Substitutions in a nanobody against a Mammaliicoccus phosphatase

The target was a phosphatase from Mammaliicoccus, possibly a single domain of it.

Target sequence: MDKVERIIKTIKAEKNRTDKHFKGIEFNIRQNEVVMIFDYDETVNNVKQDPHYIKHNKDPEWLTLEELEKIQQALHEQNIHFIERRDEFM

Starting nanobody, numbered sequentially along the chain: QVQLQESGGGLVQPGGSLRLSCAASGSTFGIYFEGWYRQVPGKERELVATIFDSGNTLFADSARGRFTISRGNAKNTVYLQMNNLKPEDTAVYYCWSFTREGSYSWTWGQGTQVTVSS

Here is the predicted structure of the unmutated complex.
């Protein structure tokens, strides 16, 4: 299974997860890399009820620009929310 | 705020080893993942290794099999063990952390020089 296909499968699994509320994806776009971050509902209730709630988040992924484009197309087709953040400094 | 301090860099012969340390201080609440980047003069910073809150790790192809990354037990310290060093590993190595308290932010150390030369 190629990297993009694996990542899309992972996102779909996180959307159906019952122990955390998946909200979407944040892409941190830099000069030479993209860091894809899984975003979850981290309301006061969720954090206070489980002080390790953040530690159960899915690990980020490092992407090329080509991989970013393919993943974003798939997220759009599946109506999965994402945002982009562009940092010129690391 | 988190502050990061690297140590352990230096001059080493090809095939040698170094252990880099990154001590985090200040408000470490909300640290999500951390790791090491390196920069060769005139080039962009590149990923070396990451350790996630899950305990999983990620390595650049150039580091896989030669480097390991770990955390100190009760301490806010991340270690990069570099074995079988090559001249191509010569760079400034930066510790970094990513935090989620409020908005997402990256914090970088000042860097430590690693030089691999005969």
């Amino acid at each position: 299974m190629d990297k993009v296909e694996r990542i899309i499968k992972t996102i779909k699994a996180e959307k159906n997860r019952t122990d955390k509320h998946f909200k979407g994806i944040e892409f941190n776009i830099r000069q030479n890399e993209v860091v894809m971050i899984f975003d979850y509902d981290e309301t006061v209730n969720n954090v206070k009820q489980d002080p390790h709630y953040i530690k159960h988040n899915k690990d980020p992924e490092w992407l090329t620009l080509e991989e970013l484009e393919k993943i974003q197309q798939a997220l759009h087709e599946q109506n999965i929310h994402f945002i982009e953040r562009r940092d010129e400094f690391m | 705020q988190v502050q990061l301090q690297e140590s352990g860099g230096g001059l080493v012969q090809p095939g040698g080893s170094l252990r880099l340390s990154c001590a985090a201080s200040g408000s470490t609440f909300g640290i999500y993942f951390e790791g090491w980047y390196r920069q060769v003069p005139g080039k962009e910073r590149e990923l070396v290794a990451t350790i996630f809150d899950s305990g999983n790790t990620l390595f650049a192809d150039s580091a896989r099999g030669r480097f390991t990354i770990s955390r100190g037990n009760a301490k806010n310290t991340v270690y990069l063990q570099m074995n079988n060093l090559k001249p191509e590993d010569t760079a400034v190595y930066y510790c970094w952390s990513f935090t989620r308290e409020g908005s997402y932010s990256w914090t970088w150390g000042q860097g430590t020089q690693v030089t691999v030369s005969s």

All structures and binding effects described here were computed, and none was measured.

The first variant, made with the starting nanobody as the reference, carried Y104K in CDR3. Tyr104 lay against the target's Glu26 and hydrogen-bonded to Asp39 and, through its backbone, to Arg85. Predicted affinity following Y104K turned out essentially unchanged, and the reference stayed. Lysine kept the backbone bond and formed a salt bridge with Asp39, but losing the Glu26 contact and approaching the target's positive Lys23 may have cancelled any gain.

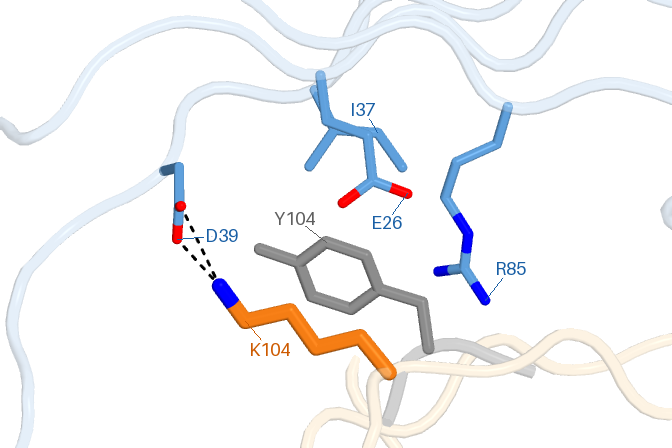
Y104K beside the target's Glu26, Ile37, Asp39 and Arg85, with the old side chain gray, the new one orange and target residues blue. Dashes in these pictures mark polar contacts in a single prediction; the text goes by what most predictions agree on, which may be fewer bonds.

D53Y/Y104F/S105G changed CDR2 and CDR3. Asp53 touched the target's Lys55 and bonded to its backbone, Tyr104 bonded to Asp39 and Arg85, and Ser105 had no lasting contact. The computed change in binding was negligible, so none was kept. The new tyrosine rested on the target's Ile54 and Lys55, Phe104 retained only Glu26, and Gly105 stayed clear. Added nonpolar contact may have balanced the lost hydrogen bonds.

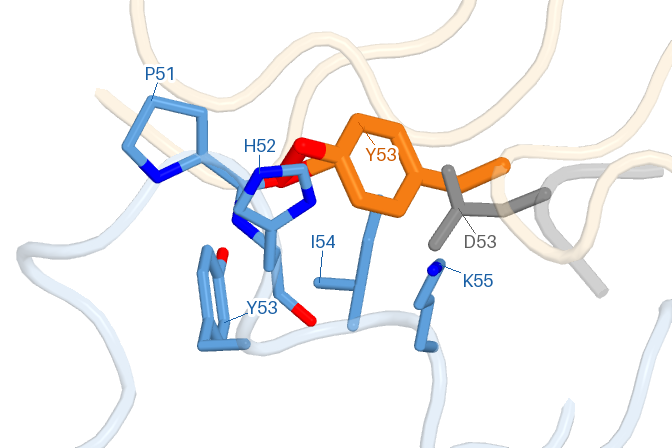
D53Y with the target's Pro51, His52, Tyr53, Ile54 and Lys55.

Y32I/F52Y/D53S/Y104F involved all three CDRs. Tyr32 met the target's Asn57 and the Lys58 backbone, Phe52 covered Asp59, Pro60 and Trp62, Asp53 held Lys55, and Tyr104 reached Glu26, Asp39 and Arg85. This variant was expected to bind more strongly than the reference, and it took over that role.

Ile32 now lay on the target's Ile54 and Pro60, Tyr52 hydrogen-bonded to Trp62, Ser53 met the target's Tyr53 and the Ile54 backbone, and Phe104 added contact with Ile37. The nanobody's unchanged Ile31 also gained backbone-to-backbone hydrogen bonds with His52 and Ile54. Smaller side chains at 32 and 53 plausibly let this target loop settle against CDR1, though no single substitution could be credited.

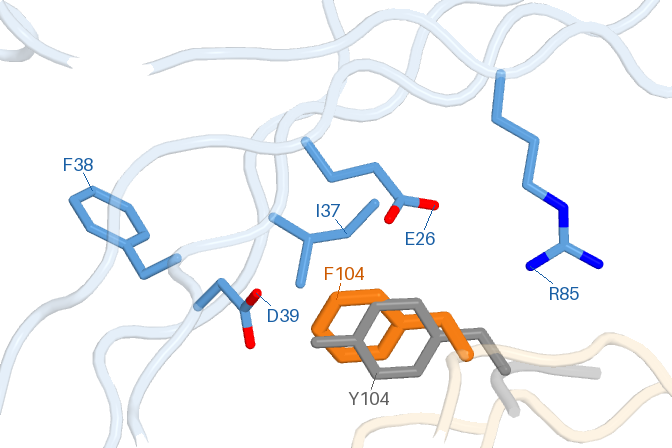
Y104F among the target's Glu26, Ile37, Phe38, Asp39 and Arg85.

T28V/I31V/Y52G/S53N altered CDR1 and CDR2. Thr28 hydrogen-bonded to the target's His52, Ile31 paired with the His52 and Ile54 backbone, Tyr52 met Asp59, Pro60 and Trp62, and Ser53 bonded to Ile54. Modelled affinity came out far lower, and the variant was dropped. It could not be placed reliably on the target, so its contacts were unknown. Removing the Tyr52 ring and Thr28 hydroxyl together may have taken away too much support.

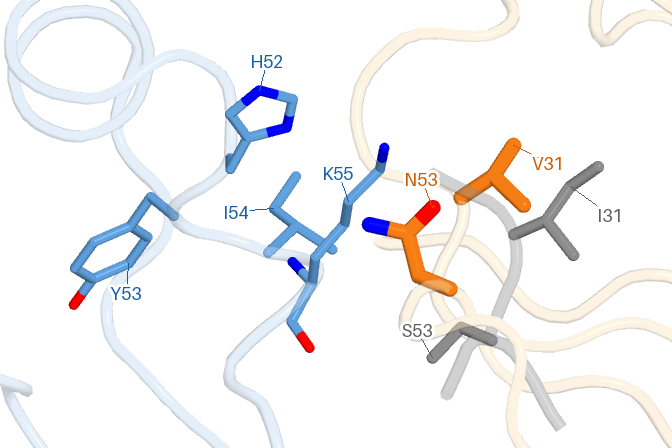
S53N and I31V near the target's His52, Tyr53, Ile54 and Lys55.

In E34D/Y52F/S53I, the outgoing Glu34 of CDR1 grazed the target's Tyr53, Tyr52 hydrogen-bonded to Trp62, and Ser53 bonded to the Ile54 backbone. The predicted change was a decrease in binding, leaving the reference in place. Asp34 made no lasting contact, Phe52 kept the ring contacts without the bond, and Ile53 leaned on the target's Ile54 and Lys55. The nanobody's Ile31 lost its backbone pairing, suggesting that extra hydrophobic bulk was a poor trade for hydrogen bonds here.

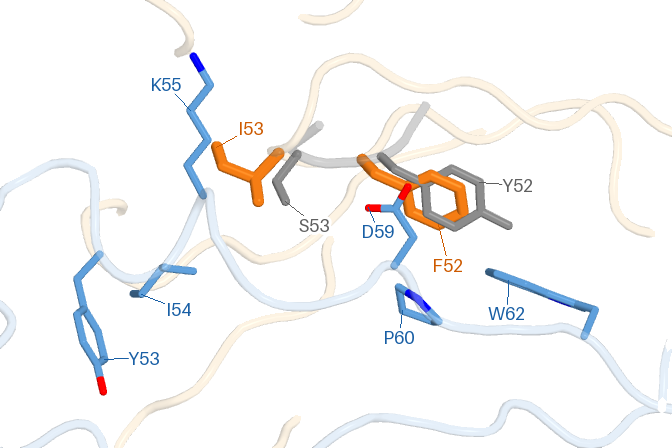
Y52F and S53I with the target's Tyr53, Ile54, Lys55, Asp59, Pro60 and Trp62.

I31F/R100I/W106T came next. Ile31 paired with the target loop, while in CDR3 Arg100 formed a salt bridge with the target's Asp39 and Trp106 spread over Asn28, Arg30, Val35 and Trp62. Binding was expected to be weaker than the reference's, and the set was discarded. The nanobody shifted, with Phe31 only brushing Ile54, Ile100 touching Glu42 and Thr106 bonding to Asp87. Threonine probably could not replace tryptophan's broad surface, but the lost pairing and salt bridge could equally have mattered.

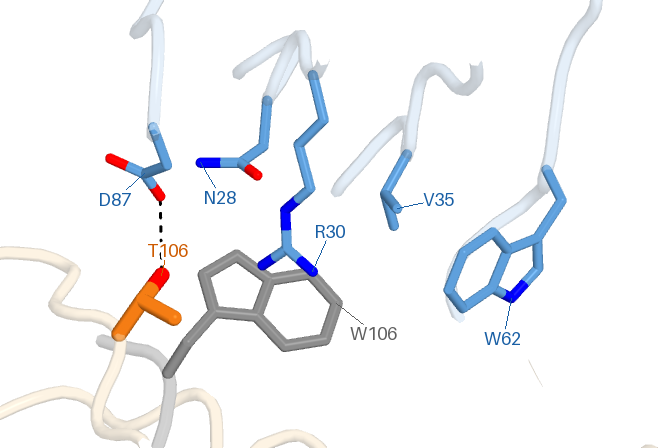
W106T beside the target's Asn28, Arg30, Val35, Trp62 and Asp87.

F98R replaced a CDR3 ring that rested on the target's Ile37. Computed affinity following F98R turned out much lower, so Phe98 stayed. Arginine still reached Ile37 and even made a salt bridge with Glu26, but the nanobody's Ile31 lost its bond to His52 and Phe33 lost contact with Trp62. Burying a charge at a hydrophobic spot likely cost more than the salt bridge returned.

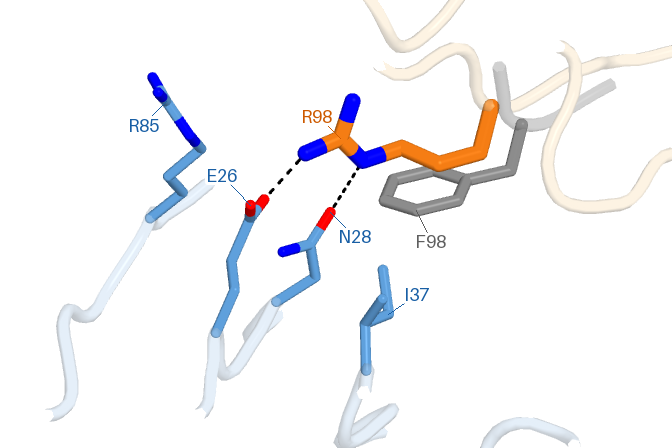
F98R with the target's Glu26, Asn28, Ile37 and Arg85.

F29L/E34H/Y52F/S105Q mostly concerned peripheral residues. Phe29 in CDR1 skimmed the target's Pro51 and His52, Glu34 skimmed Tyr53, and Ser105 had no regular partner, whereas Tyr52 bonded to Trp62. The modelled effect on binding was a decrease, and the reference stood. Leu29, His34 and Gln105 made no stable contacts, Phe52 could not form the Trp62 bond, and Ile31 again lost its bond to the target's His52. This second setback involving Y52F suggested a role for the hydroxyl without isolating it.

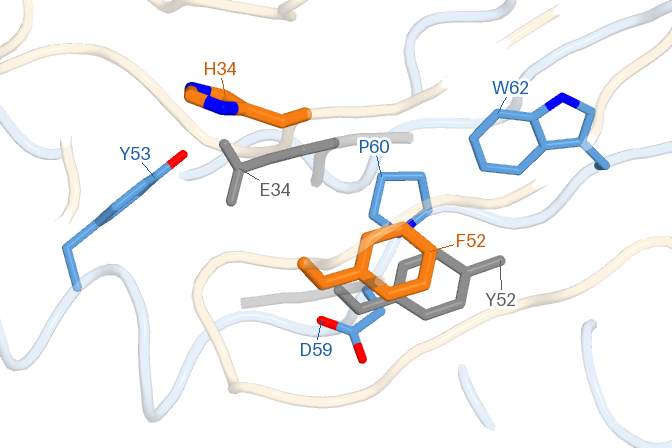
Y52F and E34H near the target's Tyr53, Asp59, Pro60 and Trp62.

F33W/F98L/R100L changed Phe33, a CDR1 residue lying on the target's Val35, Pro60 and Trp62, along with Phe98 on Ile37 and Arg100 at Asp39. Binding was predicted to be far weaker than the reference's, and nothing was retained. Trp33 exchanged Trp62 for Ile37, Leu98 scarcely reached Ile37, and Leu100 touched Glu42. The nanobody moved and Ile31 lost its backbone pairing, perhaps because a larger residue at 33 and a smaller one at 98 tilted the interface.

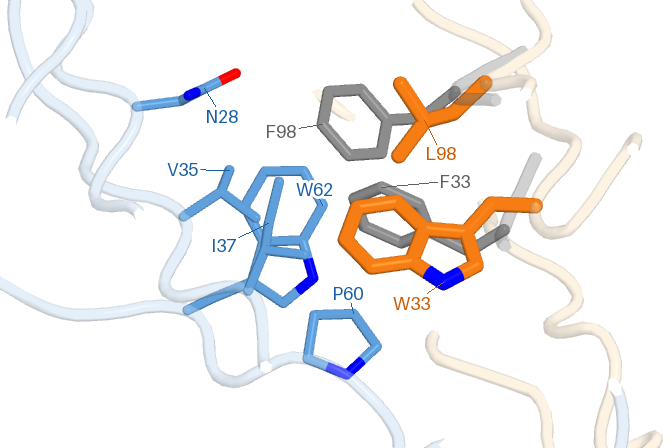
F33W and F98L against the target's Asn28, Val35, Ile37, Pro60 and Trp62.

Y52M/R100Y/F104Y replaced Tyr52, bonded to the target's Trp62, Arg100, paired with Asp39, and Phe104, lying across Glu26, Ile37 and Asp39. Predicted affinity turned out far lower, and the reference was unchanged. Met52 kept the same neighbours without the hydrogen bond, Tyr100 turned to Glu42 and Thr43, and Tyr104 bonded to Asp39. The nanobody's Ile31 came unpaired again. Since tyrosine at 104 had been tolerated earlier, the lost ring at 52 or charge at 100 seemed the likelier cause.

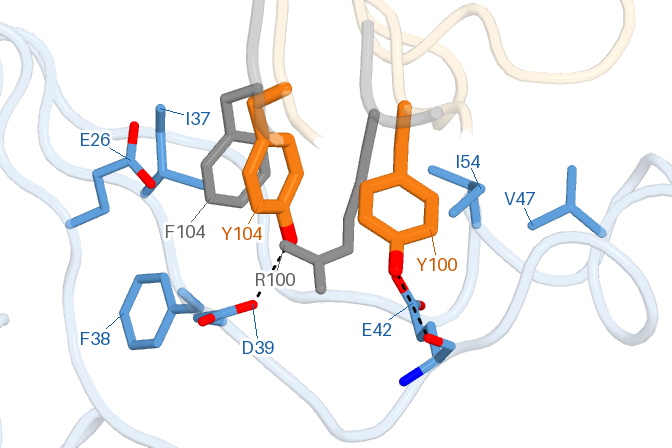
F104Y and R100Y with the target's Glu26, Ile37, Asp39, Glu42 and Ile54.

F33M exchanged the CDR1 ring that touched the target's Val35, Pro60 and Trp62. The computed change in binding was an increase, and this variant became the reference. Met33 touched the same residues, so the contacts did not explain the gain. A flexible hydrophobic chain may simply have fitted the space better than a rigid ring.

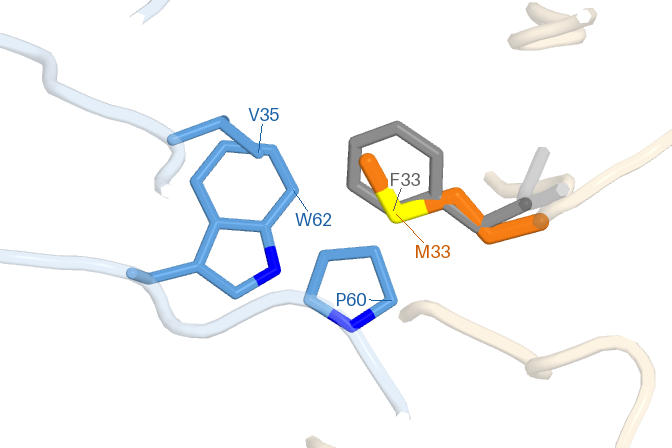
F33M with the target's Val35, Pro60 and Trp62.

T99V altered a CDR3 residue with no persistent target contact. Binding was expected to be on par with the reference's, and Thr99 was kept. Valine also stayed clear of the target, as might be expected from a side chain of similar shape.

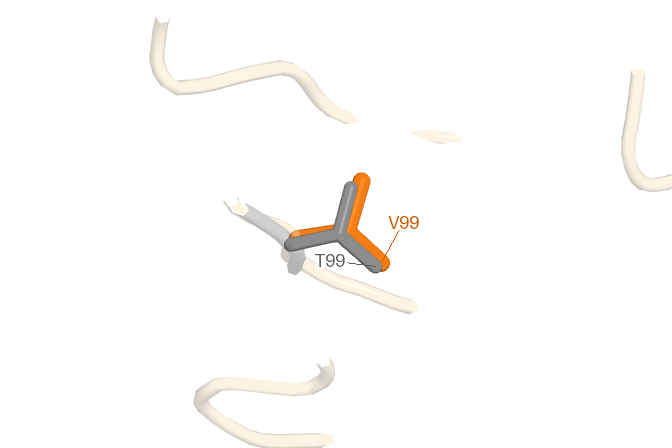
T99V, with no target residue near enough to be drawn.

F104Y added a hydroxyl to the ring lying on the target's Glu26, Ile37 and Asp39. Modelled affinity following F104Y was about the same, so Phe104 remained. Tyrosine kept those contacts and hydrogen-bonded to Asp39. That bond probably only replaced ones that both groups could make with water.

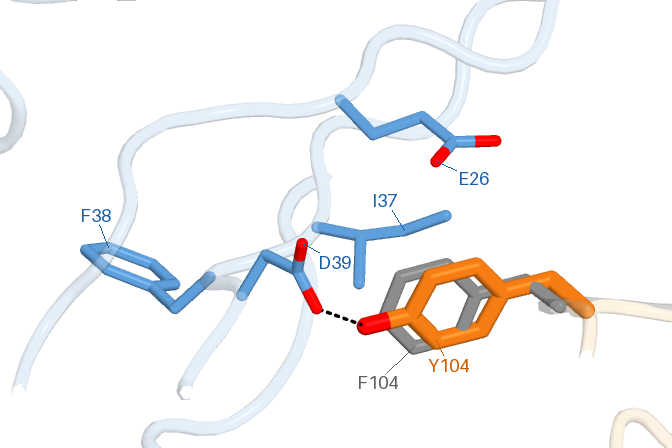
F104Y beside the target's Glu26, Ile37, Phe38 and Asp39.

Y52T shortened the CDR2 residue that covered the target's Asp59 and Pro60 and bonded to Trp62. The predicted change was a large decrease in binding, and Tyr52 stayed. Threonine bonded to Asp59 but reached neither Pro60 nor Trp62, and the nanobody's Thr28 and Ile31 lost bonds to His52. A hydroxyl alone was apparently insufficient without the ring to cover Pro60 and carry it to Trp62.

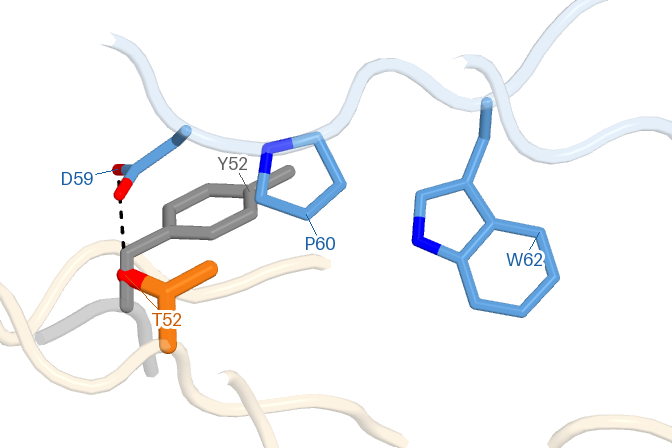
Y52T with the target's Asp59, Pro60 and Trp62.

I32G removed the CDR1 side chain resting on the target's Pro60. This variant was expected to bind more weakly than the reference and was set aside. Glycine made no lasting contact, and the nanobody's Thr28 and Ile31 lost bonds to His52. Isoleucine probably both filled space and steadied CDR1 for pairing.

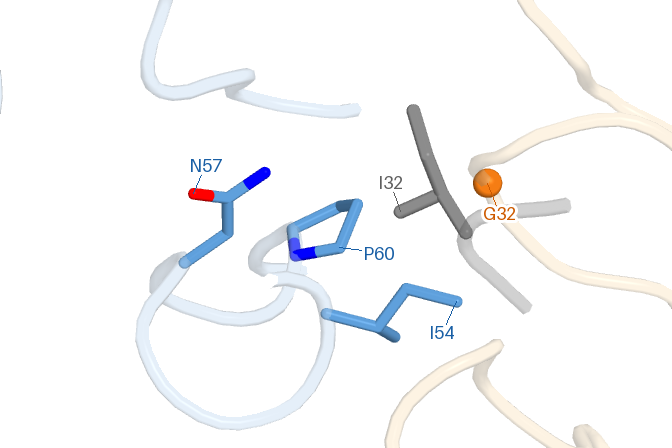
I32G near the target's Ile54, Asn57 and Pro60.

I31V trimmed the residue that paired with the target's His52 and Ile54 backbone and touched His52 and Tyr53. Computed affinity turned out about equal, and Ile31 was retained. Valine preserved all these contacts, probably because both side chains are beta-branched and favour an extended backbone. I31V was thus an unlikely cause of the large predicted loss with T28V/I31V/Y52G/S53N.

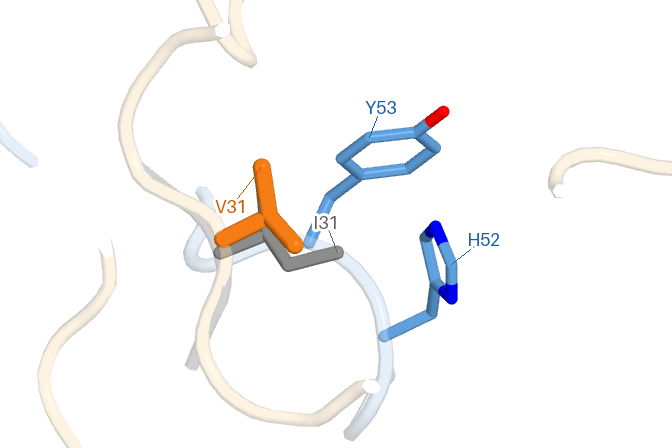
I31V against the target's His52 and Tyr53.

E34D/R100K/S103R changed Glu34, at the fringe of the target's Tyr53, Arg100, paired with Asp39 near Lys23, and Ser103, a CDR3 residue just reaching Arg85. The modelled change in binding was an increase, making this the new reference. Lys100 kept the salt bridge and added a bond to the target's Tyr40 backbone, while the nanobody's Thr28 gained bonds to Asp50 and the His52 backbone. These may have helped, but Asp34 remained marginal and Arg103 sat near the like-charged Arg85, so the source of the gain was uncertain.

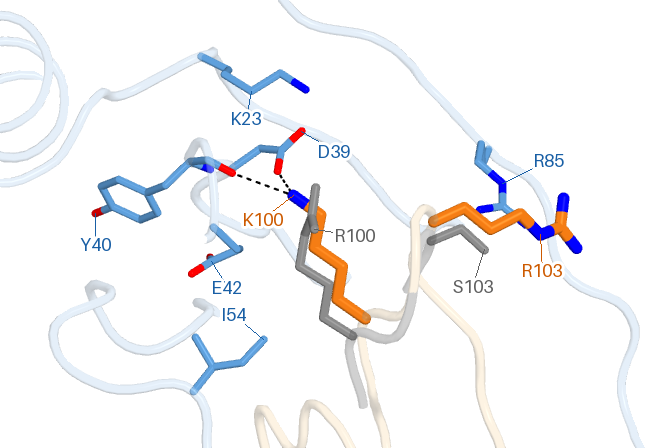
R100K and S103R with the target's Lys23, Asp39, Tyr40, Glu42 and Arg85.

That variant was the best overall. It carried Y32I/F33M/E34D/F52Y/D53S/R100K/S103R/Y104F and was predicted to bind far more strongly than the starting nanobody, with a confidently modelled interface.

Final sequence: QVQLQESGGGLVQPGGSLRLSCAASGSTFGIIMDGWYRQVPGKERELVATIYSSGNTLFADSARGRFTISRGNAKNTVYLQMNNLKPEDTAVYYCWSFTKEGRFSWTWGQGTQVTVSS

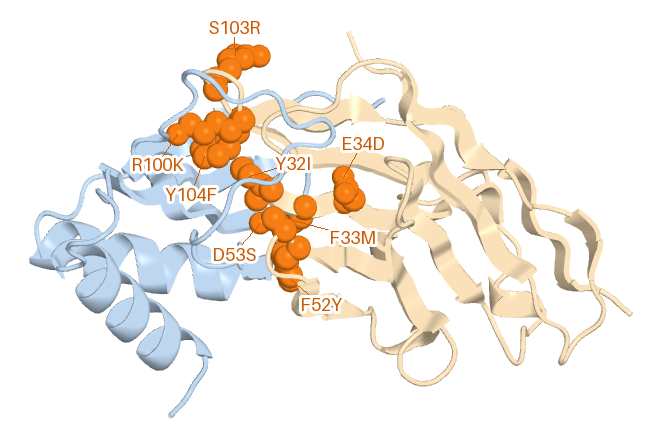
The final complex, with the target pale blue, the nanobody pale orange and side chains that differ from the start as orange spheres.

The predictions favoured a binder whose CDR1 paired with the target's His52 and Ile54 backbone, a pairing that was disrupted in many of the poorer variants. That went with isoleucine or valine at 31, isoleucine at 32 and a small serine at 53. Around the target's Pro60 and Trp62, they favoured tyrosine at 52 and methionine at 33. On the target's strands, they favoured phenylalanine at 98 over Ile37 and, on evidence from combined substitutions only, tryptophan at 106 and a positive residue at 100 facing Asp39. Position 104 accepted either phenylalanine or tyrosine, and 99 accepted valine.

The predictions argued against a short side chain at 52, glycine at 32 and arginine at 98, and less directly against large aromatics at 31 or 33. A new salt bridge or hydrogen bond did not make up for lost hydrophobic fit and disturbed backbone pairing.